# Reading an Interface, One Variant at a Time: a Minibinder for a DUF3887 Domain-Containing Protein

The target was the DUF3887 domain-containing protein from an Ignavibacteria bacterium, possibly a single domain of it. All structures and outcomes here were computed by a model, not measured in a laboratory.

Target sequence: MNKFLLVIIVFSVSIFAQSNDERLTESIENLFAVSKQRDYTKVCDLIAYTGSDETRYLSAKLNAKNNYELQQAERIAKKIKAYVDISDSYEITSTDMVKEEDKEFLHAKIEFKSGKQILEVVFKFVEINEVLLLVEID

The binder was a helical minibinder of 88 residues.

Starting design: MGLEDLTKEEIEELKKIAFAYADKIIKHGMKPEELKTKKGIRALIFYALGNPEFTIVDKDSDEKFDLMMVILNLLDDEEYKKFLKERE

Co-folded model of the target and the binder:
């Protein structure tokens, strides 16, 4: 086996990898943008399914053609918009990888600020098809 | 999602909690007339949700959001207006 060929393969894999912080920041920015726009169909694309269908559980995004799932996306988007609307600014202050029942989650700690007041909220994400999708807001 | 997603009973329970927080922030120095403004409502939300010393609402994120929605709608609530007037 040629060592030069092995190095090329490893380098190619590294070039396509993003850091978890970069992927998480991108996911949060996209989610916040579409939530502020009240584009609930697009919000569905950024949220992980957590209902009773075991084949989709933490394995698919929400389906905007399903009225219950669209309503779930709307509730989440309204929550995000409310946090942003009451705040002067927000900042991702830390990220953490948490393993639960053999599934890995990325937690983003976000501080929403208004004057001297701070509200800390945790956004929990899971990776589905190389995209970080929101699971819950705590 | 607005108050339409909550039953009348759920809204009333959350209003009792919101009024308790408003009462506490007034006792800590906020004037009732400040709580008649959007700025005051934002301060009340941050006070209620961000202060661990007020353990009236547990850590359930759905309850926190519901409380925030109730507080955001207090400026149009006649009981809230009466509540504030009684504390002036």
């Amino acid at each position: 086996m040629n060592k030069f060929l092995l190095v090329i393969i490893v380098f190619s894999v590294s070039i396509f990898a993003q850091s978890n912080d970069e992927r998480l920041t991108e996911s949060i920015e996209n989610l916040f943008a579409v939530s502020k726009q009240r584009d609930y169909t697009k919000v569905c694309d950024l949220i992980a399914y957590t209902g009773s269908d075991e084949t989709r559980y933490l394995s698919a995004k929400l389906n905007a053609k399903n009225n219950y799932e669209l309503q779930q996306a709307e509730r989440i988007a309204k929550k995000i918009k409310a946090y942003v609307d009451i705040s002067d600014s927000y900042e991702i202050t830390s990220t953490d990888m948490v393993k639960e029942e053999d599934k890995e989650f990325l937690h983003a700690k976000i501080e929403f600020k208004s004057g001297k007041q701070i509200l800390e909220v945790v956004f929990k994400f899971v990776e589905i098809n190389e995209v970080l999708l929101l699971v819950e807001i705590d | 999602m607005g108050l339409e997603d909550l039953t009348k009973e759920e809204i009333e329970e959350l209003k009792k909690i919101a009024f308790a927080y408003a009462d506490k922030i007034i006792k800590h120095g906020m004037k009732p007339e400040e709580l008649k403004t959007k700025k005051g409502i934002r301060a009340l939300i941050f006070y209620a949700l961000g202060n661990p010393e007020f353990t009236i609402v547990d850590k359930d994120s759905d309850e926190k959001f519901d409380l925030m929605m109730v507080i955001l709608n207090l400026l149009d609530d006649e009981e809230y207006k009466k509540f504030l007037k009684e504390r002036e």

In the predicted complex, the binder faced a target helix carrying R75, K78, K79, A82, Y83, D85 and I86, together with neighboring strands that included F112 to Q117, I118, L119 and I137. The site was therefore mixed: an oily patch beside a row of positive charges.

Two binder helices did most of the work. On helix 3, F46 reached the most target residues, touching I86, S87, F112, K113, S114, Q117, I118 and L119. R42 and I45 rested against the target's I86, L49 met its L119, and the backbone of A43 hydrogen-bonded to its Q117. On helix 4, D62 formed a salt bridge with the target's K79, the side chain of S61 hydrogen-bonded to the backbone of I137, F65 lay against K78 and K79, and M68 met A82 and Y83. M1, in the loop at the start of the chain, touched K78.

Each variant below was compared with the template, meaning the best design up to that point.

## 1. Variant F46Y, K59P, F65Y

F46Y, K59P and F65Y were introduced into the starting design. By the model, the variant was less likely to bind, and the template stayed as it was. F46 had been the broadest contact on helix 3, F65 had covered the target's K78 and K79, and K59 had made only marginal contact with D138. The variant's own placement was too uncertain for its new contacts to be read. Tyrosine's added hydroxyl may have suited the oily surroundings of position 46 poorly, but the three substitutions cannot be separated.

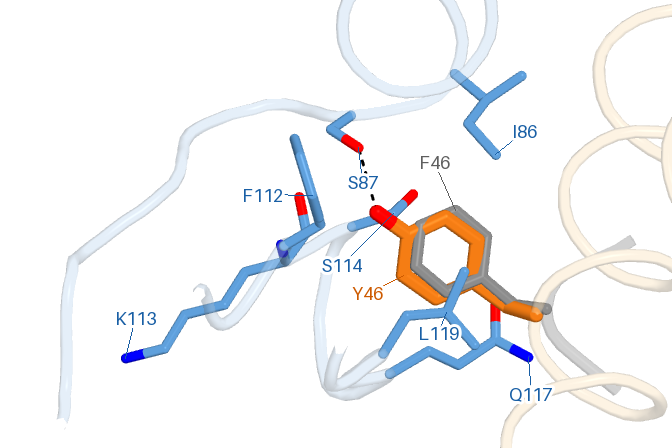
F46Y, with the old side chain in gray, the new one in orange and the target's I86, S87, F112, K113, S114, Q117 and L119 in blue. Here and below, any dashes link polar atoms that lie close in one sampled model; some don't hold up in repeat predictions, and the text doesn't count them.

## 2. Variant Y47K, E63Q, F65Y

Y47K, E63Q and F65Y were made together in the starting design. The calculation favored this variant, which became the new template. Y65 still lay against the target's K78 and K79, K47 stayed at the margin near Q117, and position 63 had no steady contact before or after. Two contacts disappeared: M1 with K78, and the A43 backbone hydrogen bond to Q117. Tyrosine may suit position 65 because it keeps the aromatic ring while adding a polar group near the lysines, though the gain belongs to the set.

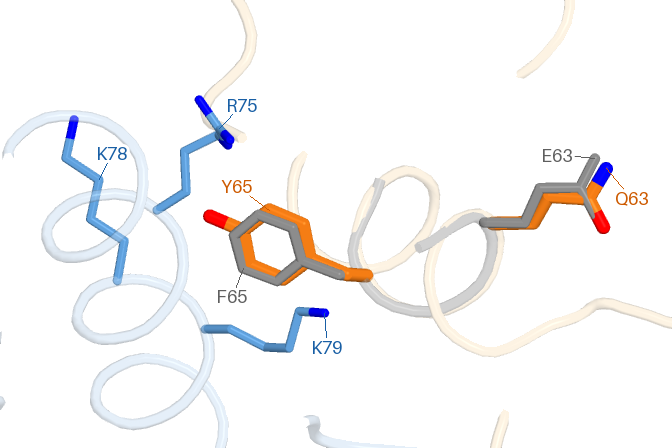
F65Y and E63Q, shown with the target's R75, K78 and K79.

## 3. Variant K47L, L49I

K47L and L49I were added to the template. The result was disfavored by the calculation, so neither was carried forward. I49 still met the target's L119, and L47 remained at the edge of Q117. The A43 backbone hydrogen bond to Q117 returned, while Y65 lost its contact with K78. This mixed picture does not explain the outcome. One possibility is that an oily leucine served less well than a charged lysine beside the polar Q117.

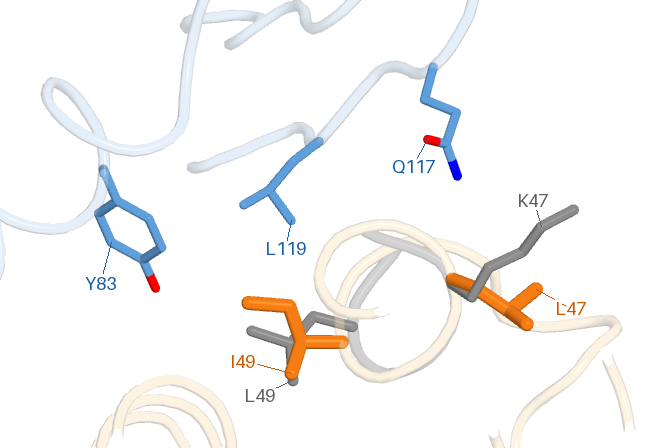
L49I and K47L, shown with the target's Y83, Q117 and L119.

## 4. Variant F46S, S61K

F46S and S61K were introduced together. The model rated this variant far less likely to bind, and the template was kept. In the template, F46 touched I86, F112, K113, S114, Q117, I118 and L119 of the target, while S61 hydrogen-bonded to the backbone of I137 and touched D138. Neither replacement could be placed with confidence. Serine is small and polar, so it probably could not fill the space left by an aromatic ring, but the share owed to S61K is unknown.

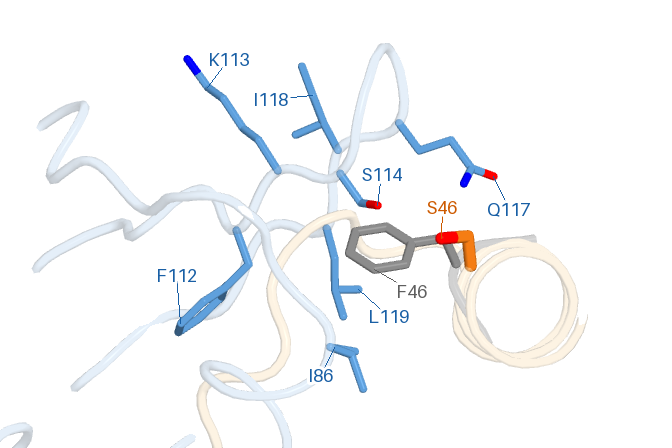
F46S, laid onto the earlier design's pose, with the target's I86, F112, K113, S114, Q117, I118 and L119.

## 5. Variant I45A

I45A was the only substitution here. It was strongly disfavored by the calculation, and I45 stayed in the template. That side chain had rested against the target's I86, an oily contact between two isoleucines. The position of A45 was uncertain in the prediction. Because nothing else changed, the loss can be assigned to this position, and the likeliest reason is that alanine was too small to cover I86.

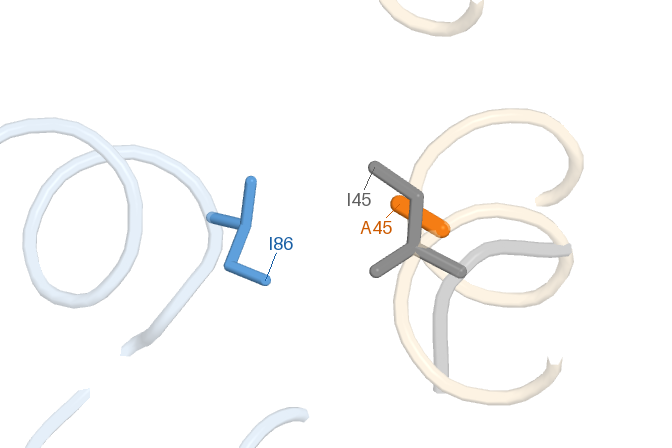
I45A, shown with the target's I86.

## 6. Variant S61P

S61P was also tested alone. The variant was less likely to bind, by the model, and S61 was retained. The serine side chain had hydrogen-bonded to the backbone of the target's I137 and had touched D138. P61 made no steady contact with the target. Proline's side chain has no hydroxyl and cannot replace that hydrogen bond, which plausibly accounts for the drop.

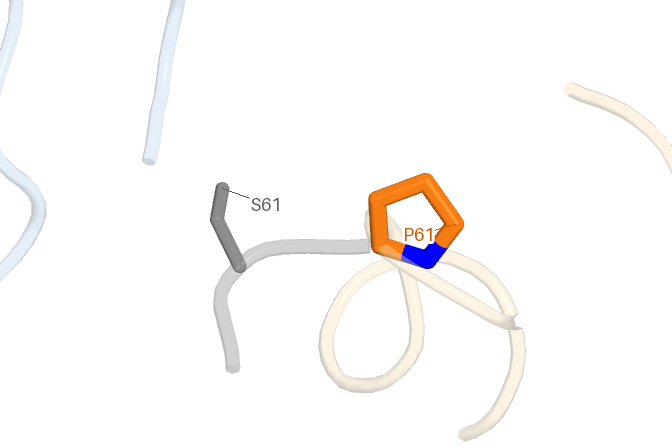
S61P, with the old binder laid onto the new pose and no target residue close enough to be drawn.

## 7. Variant E12Q, L67F

E12Q and L67F, on helices 1 and 4, were made together. The calculation favored the pair, and both entered the template. Neither position had a steady target contact before or after. The only reported change at the interface was at M1, which now touched the target's K79. That is too little to explain the improvement, and the two substitutions were not tested apart.

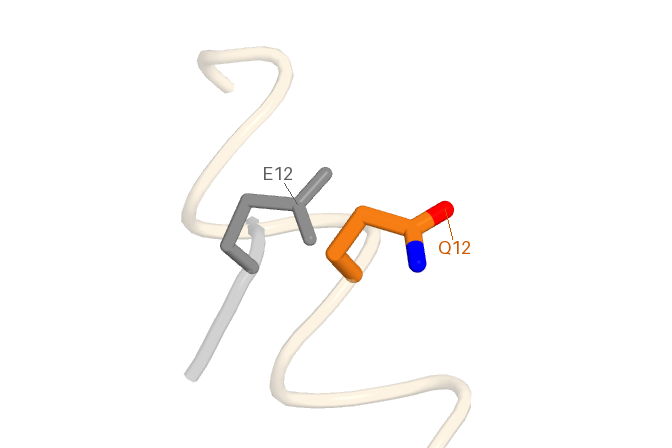
E12Q, with no target residue close enough to be drawn.

## 8. Variant K64W

K64W, on helix 4, was tried alone. It came out far less likely to bind, by the model, and the template did not change. K64 had made only slight contact with the target's Y83, and W64 had no reliable placement. A bulky, uncharged tryptophan may simply have been too large for this edge of the interface. An aromatic neighbor on the target was evidently not enough to make an aromatic substitution favorable.

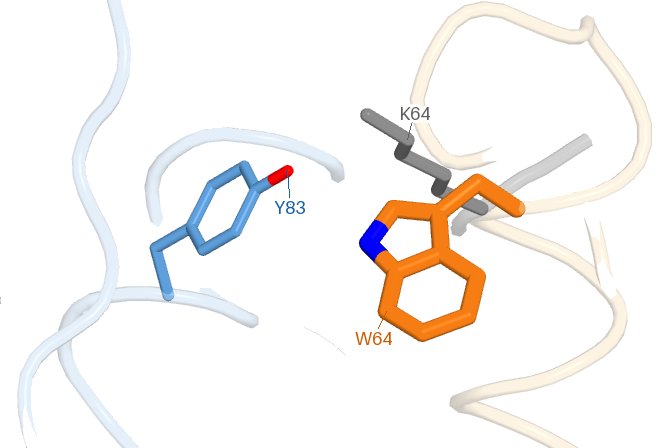
K64W, laid onto the earlier design's pose, with the target's Y83.

## 9. Variant I56A

I56A changed a single loop residue. The calculation favored it by a large margin, and A56 joined the template. Neither the isoleucine nor the alanine had a steady contact with the target, so the interface does not explain the gain. The smaller side chain may have suited the binder's own loop better, but that is only an inference.

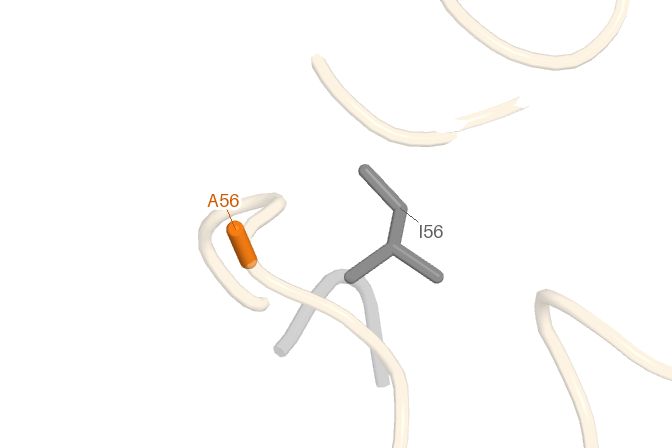
I56A, with the old binder laid onto the new pose and no target residue close enough to be drawn.

## 10. Variant R42H, L49V

R42H and L49V were both placed on helix 3. The pair was heavily disfavored by the calculation and was not kept. In the template, the R42 side chain hydrogen-bonded to the backbone of the target's D85 and rested on I86. H42 kept the I86 contact but lost the hydrogen bond, perhaps because histidine is shorter than arginine. V49 still met L119. Elsewhere, M1 lost K79 and Y65 lost A82, so the damage cannot be pinned to one substitution.

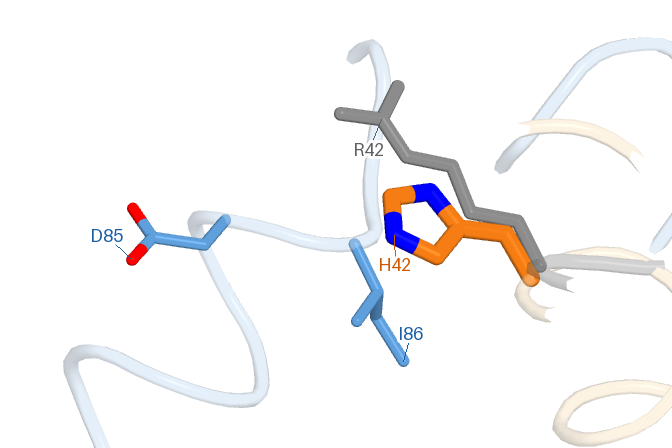
R42H, shown with the target's D85 and I86.

## 11. Variant A43T, F46M, Y65E

A43T, F46M and Y65E were combined. By the model, binding became far less likely, and the template was retained. All three positions lay at the interface: A43 lightly against Q117, F46 across the oily patch, and Y65 against K78, K79 and A82. None of the new side chains was confidently placed. Methionine is oily but not aromatic, so it may have been a poor stand-in for F46. Opposite charge alone would have suggested a benefit from E65 near the lysines, yet none appeared in this combination.

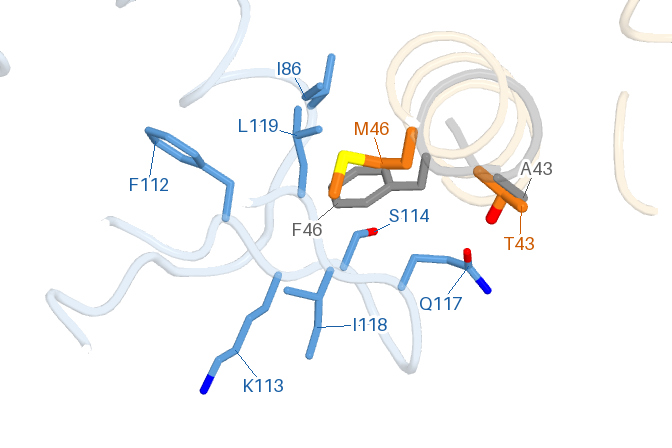
F46M and A43T, shown with the target's I86, F112, K113, S114, Q117, I118 and L119.

## 12. Variant E13K

E13K, on helix 1, was made alone. The calculation disfavored it strongly, and E13 remained. This residue had no steady target contact in either form, although M1 lost its contact with the target's K79. The contacts do not explain so large an effect. Since the substitution reversed a charge, added repulsion from the lysine-rich target is possible but unproven.

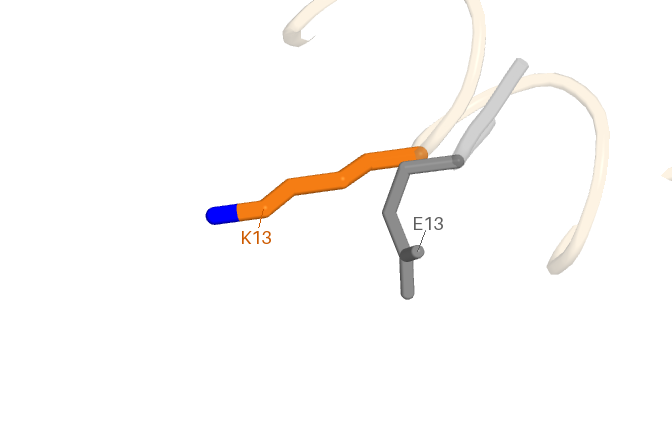
E13K, with no target residue close enough to be drawn.

## 13. Variant E4R, R42K, M69I

E4R, R42K and M69I were introduced together. This variant was much less likely to bind, by the model, and the template stood. E4 had lightly touched the target's K78, R42 had engaged the D85 backbone and I86, and M69 had lain at the margin of A82. The new side chains had no dependable positions. E4R placed a positive charge near a lysine, which may have been unhelpful, but the effects of the three cannot be divided.

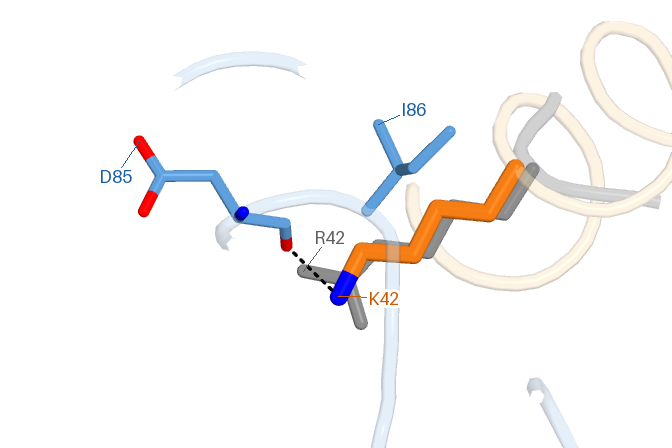
R42K, shown with the target's D85 and I86.

## 14. Variant H28E, V57K

H28E and V57K were made together, on helix 1 and in a loop. The variant was more likely to bind, by the model, and it became the template. Neither position steadily touched the target, before or after. Both substitutions introduced charged side chains, which may have suited the binder itself, but the contacts neither support nor exclude that idea.

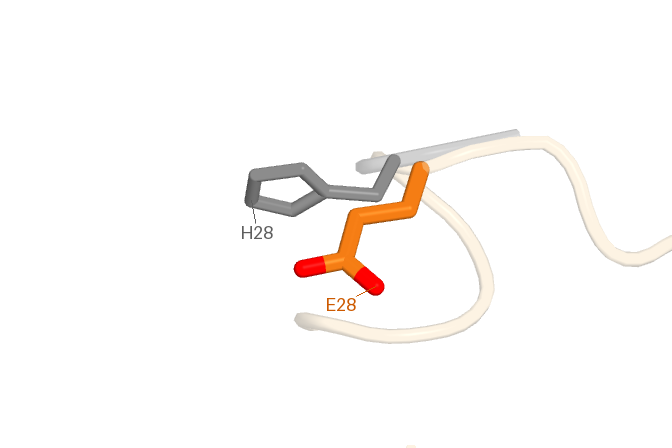
H28E, with no target residue close enough to be drawn.

## 15. Variant M1E, G50V

M1E and G50V were added to the template. The calculation disfavored the variant by a wide margin, so both were dropped. M1 had been touching the target's R75, K78 and K79, whereas E1 made no steady contact, despite its opposite charge. V50 gained a contact with L119, but the A43 backbone hydrogen bond to Q117 was lost. Giving up methionine's long, oily side chain may have cost more than the valine contact returned.

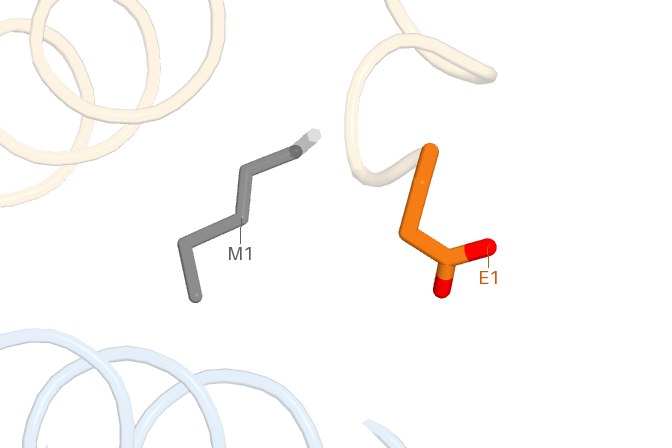
M1E, with the old binder laid onto the new pose and no target residue close enough to be drawn.

## 16. Variant A43K, D62E, Y65F

A43K, D62E and Y65F were tested as a set. The model judged the result far less likely to bind, and the template was unchanged. A43 had offered its backbone to the target's Q117, D62 had held a salt bridge with K79, and Y65 had covered K78, K79 and A82. The variant's placement was too unsure to show what replaced these contacts. Lysine is much larger than alanine and may have crowded position 43, though the other two substitutions could also have contributed.

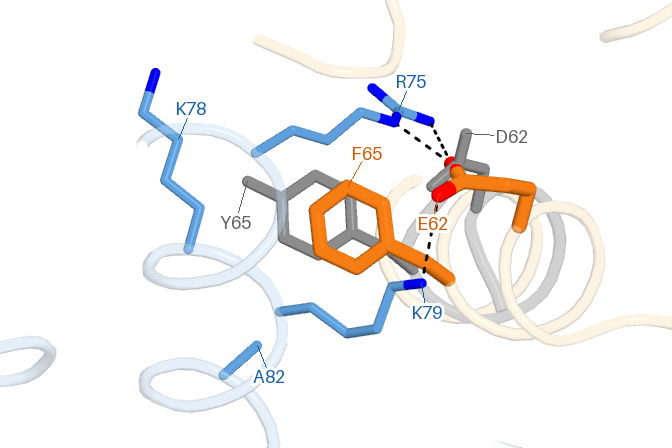
Y65F and D62E, shown with the target's R75, K78, K79 and A82.

## 17. Variant F46Y, D62E

F46Y and D62E were paired. The calculation strongly disfavored the variant, and the template was kept. Most contacts survived: Y46 still covered the oily patch and gained a hydrogen bond to the target's S87, E62 kept the salt bridge with K79, and R42 gained one with D88. M1 lost R75 and K79. Added polar contacts thus did not bring a better prediction. The tyrosine hydroxyl may have been costly in oily surroundings, but D62E clouds the comparison.

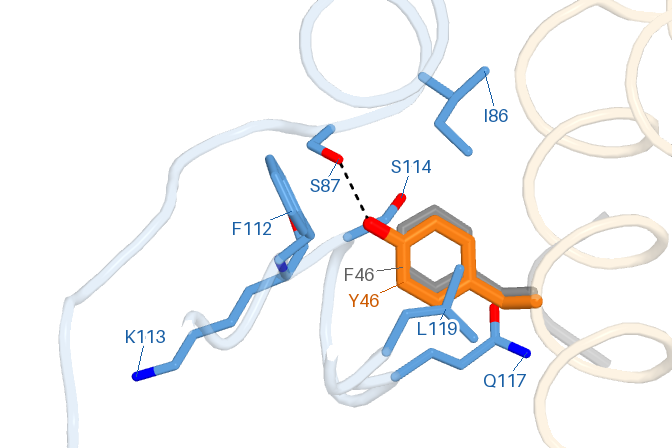
F46Y, shown with the target's I86, S87, F112, K113, S114, Q117 and L119.

## The final design and what this target wants

The best design overall was the template set by H28E and V57K. It differed from the start by E12Q, H28E, Y47K, I56A, V57K, E63Q, F65Y and L67F, and the model rated it far more likely to bind. Whether it really binds is unknown.

Final design: MGLEDLTKEEIQELKKIAFAYADKIIKEGMKPEELKTKKGIRALIFKALGNPEFTAKDKDSDQKYDFMMVILNLLDDEEYKKFLKERE

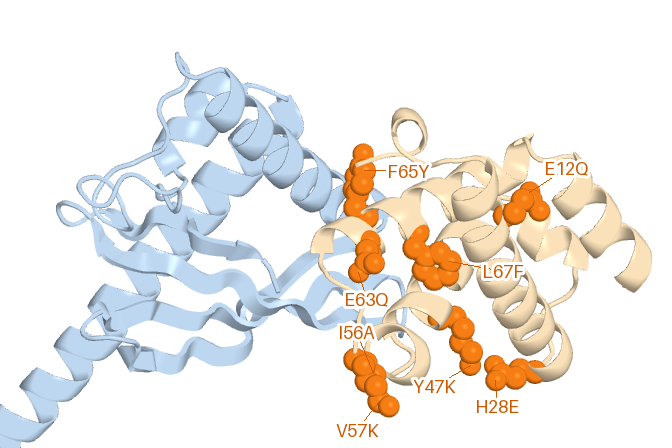
The whole final complex, with the target in pale blue, the binder in pale orange and the side chains that differ from the start as orange spheres.

For the oily patch around the target's I86, F112, I118 and L119, the predictions favor a phenylalanine at binder position 46. Tyrosine, serine and methionine all appeared in disfavored variants, though always with other substitutions. Position 45 calls for a bulky, oily side chain; I45A, tested alone, was strongly disfavored. L49 is best kept, although isoleucine and valine still reached L119 and were never tested alone.

At the polar edge, S61 suits a side chain that can hydrogen-bond to the I137 backbone, and proline there was disfavored on its own. R42 is worth keeping for its contact with I86, since histidine and lysine both appeared in disfavored sets. A43 is best left small, a lesson that again rests on combined substitutions.

Beside the target's lysines, the predictions favor D62 for its salt bridge, tyrosine at 65 and methionine at 1. Evidence for each comes from mixed variants. Negative charge is not a general remedy here: E1 and E65 both appeared in disfavored sets. K64 should not become tryptophan, nor E13 lysine.

Finally, positions away from the interface deserve attention. I56A, without a steady target contact, brought a large predicted gain by itself. Counting contacts is therefore not enough: the predictions favor preserving the central contacts while also testing the residues that support the binder from outside the interface.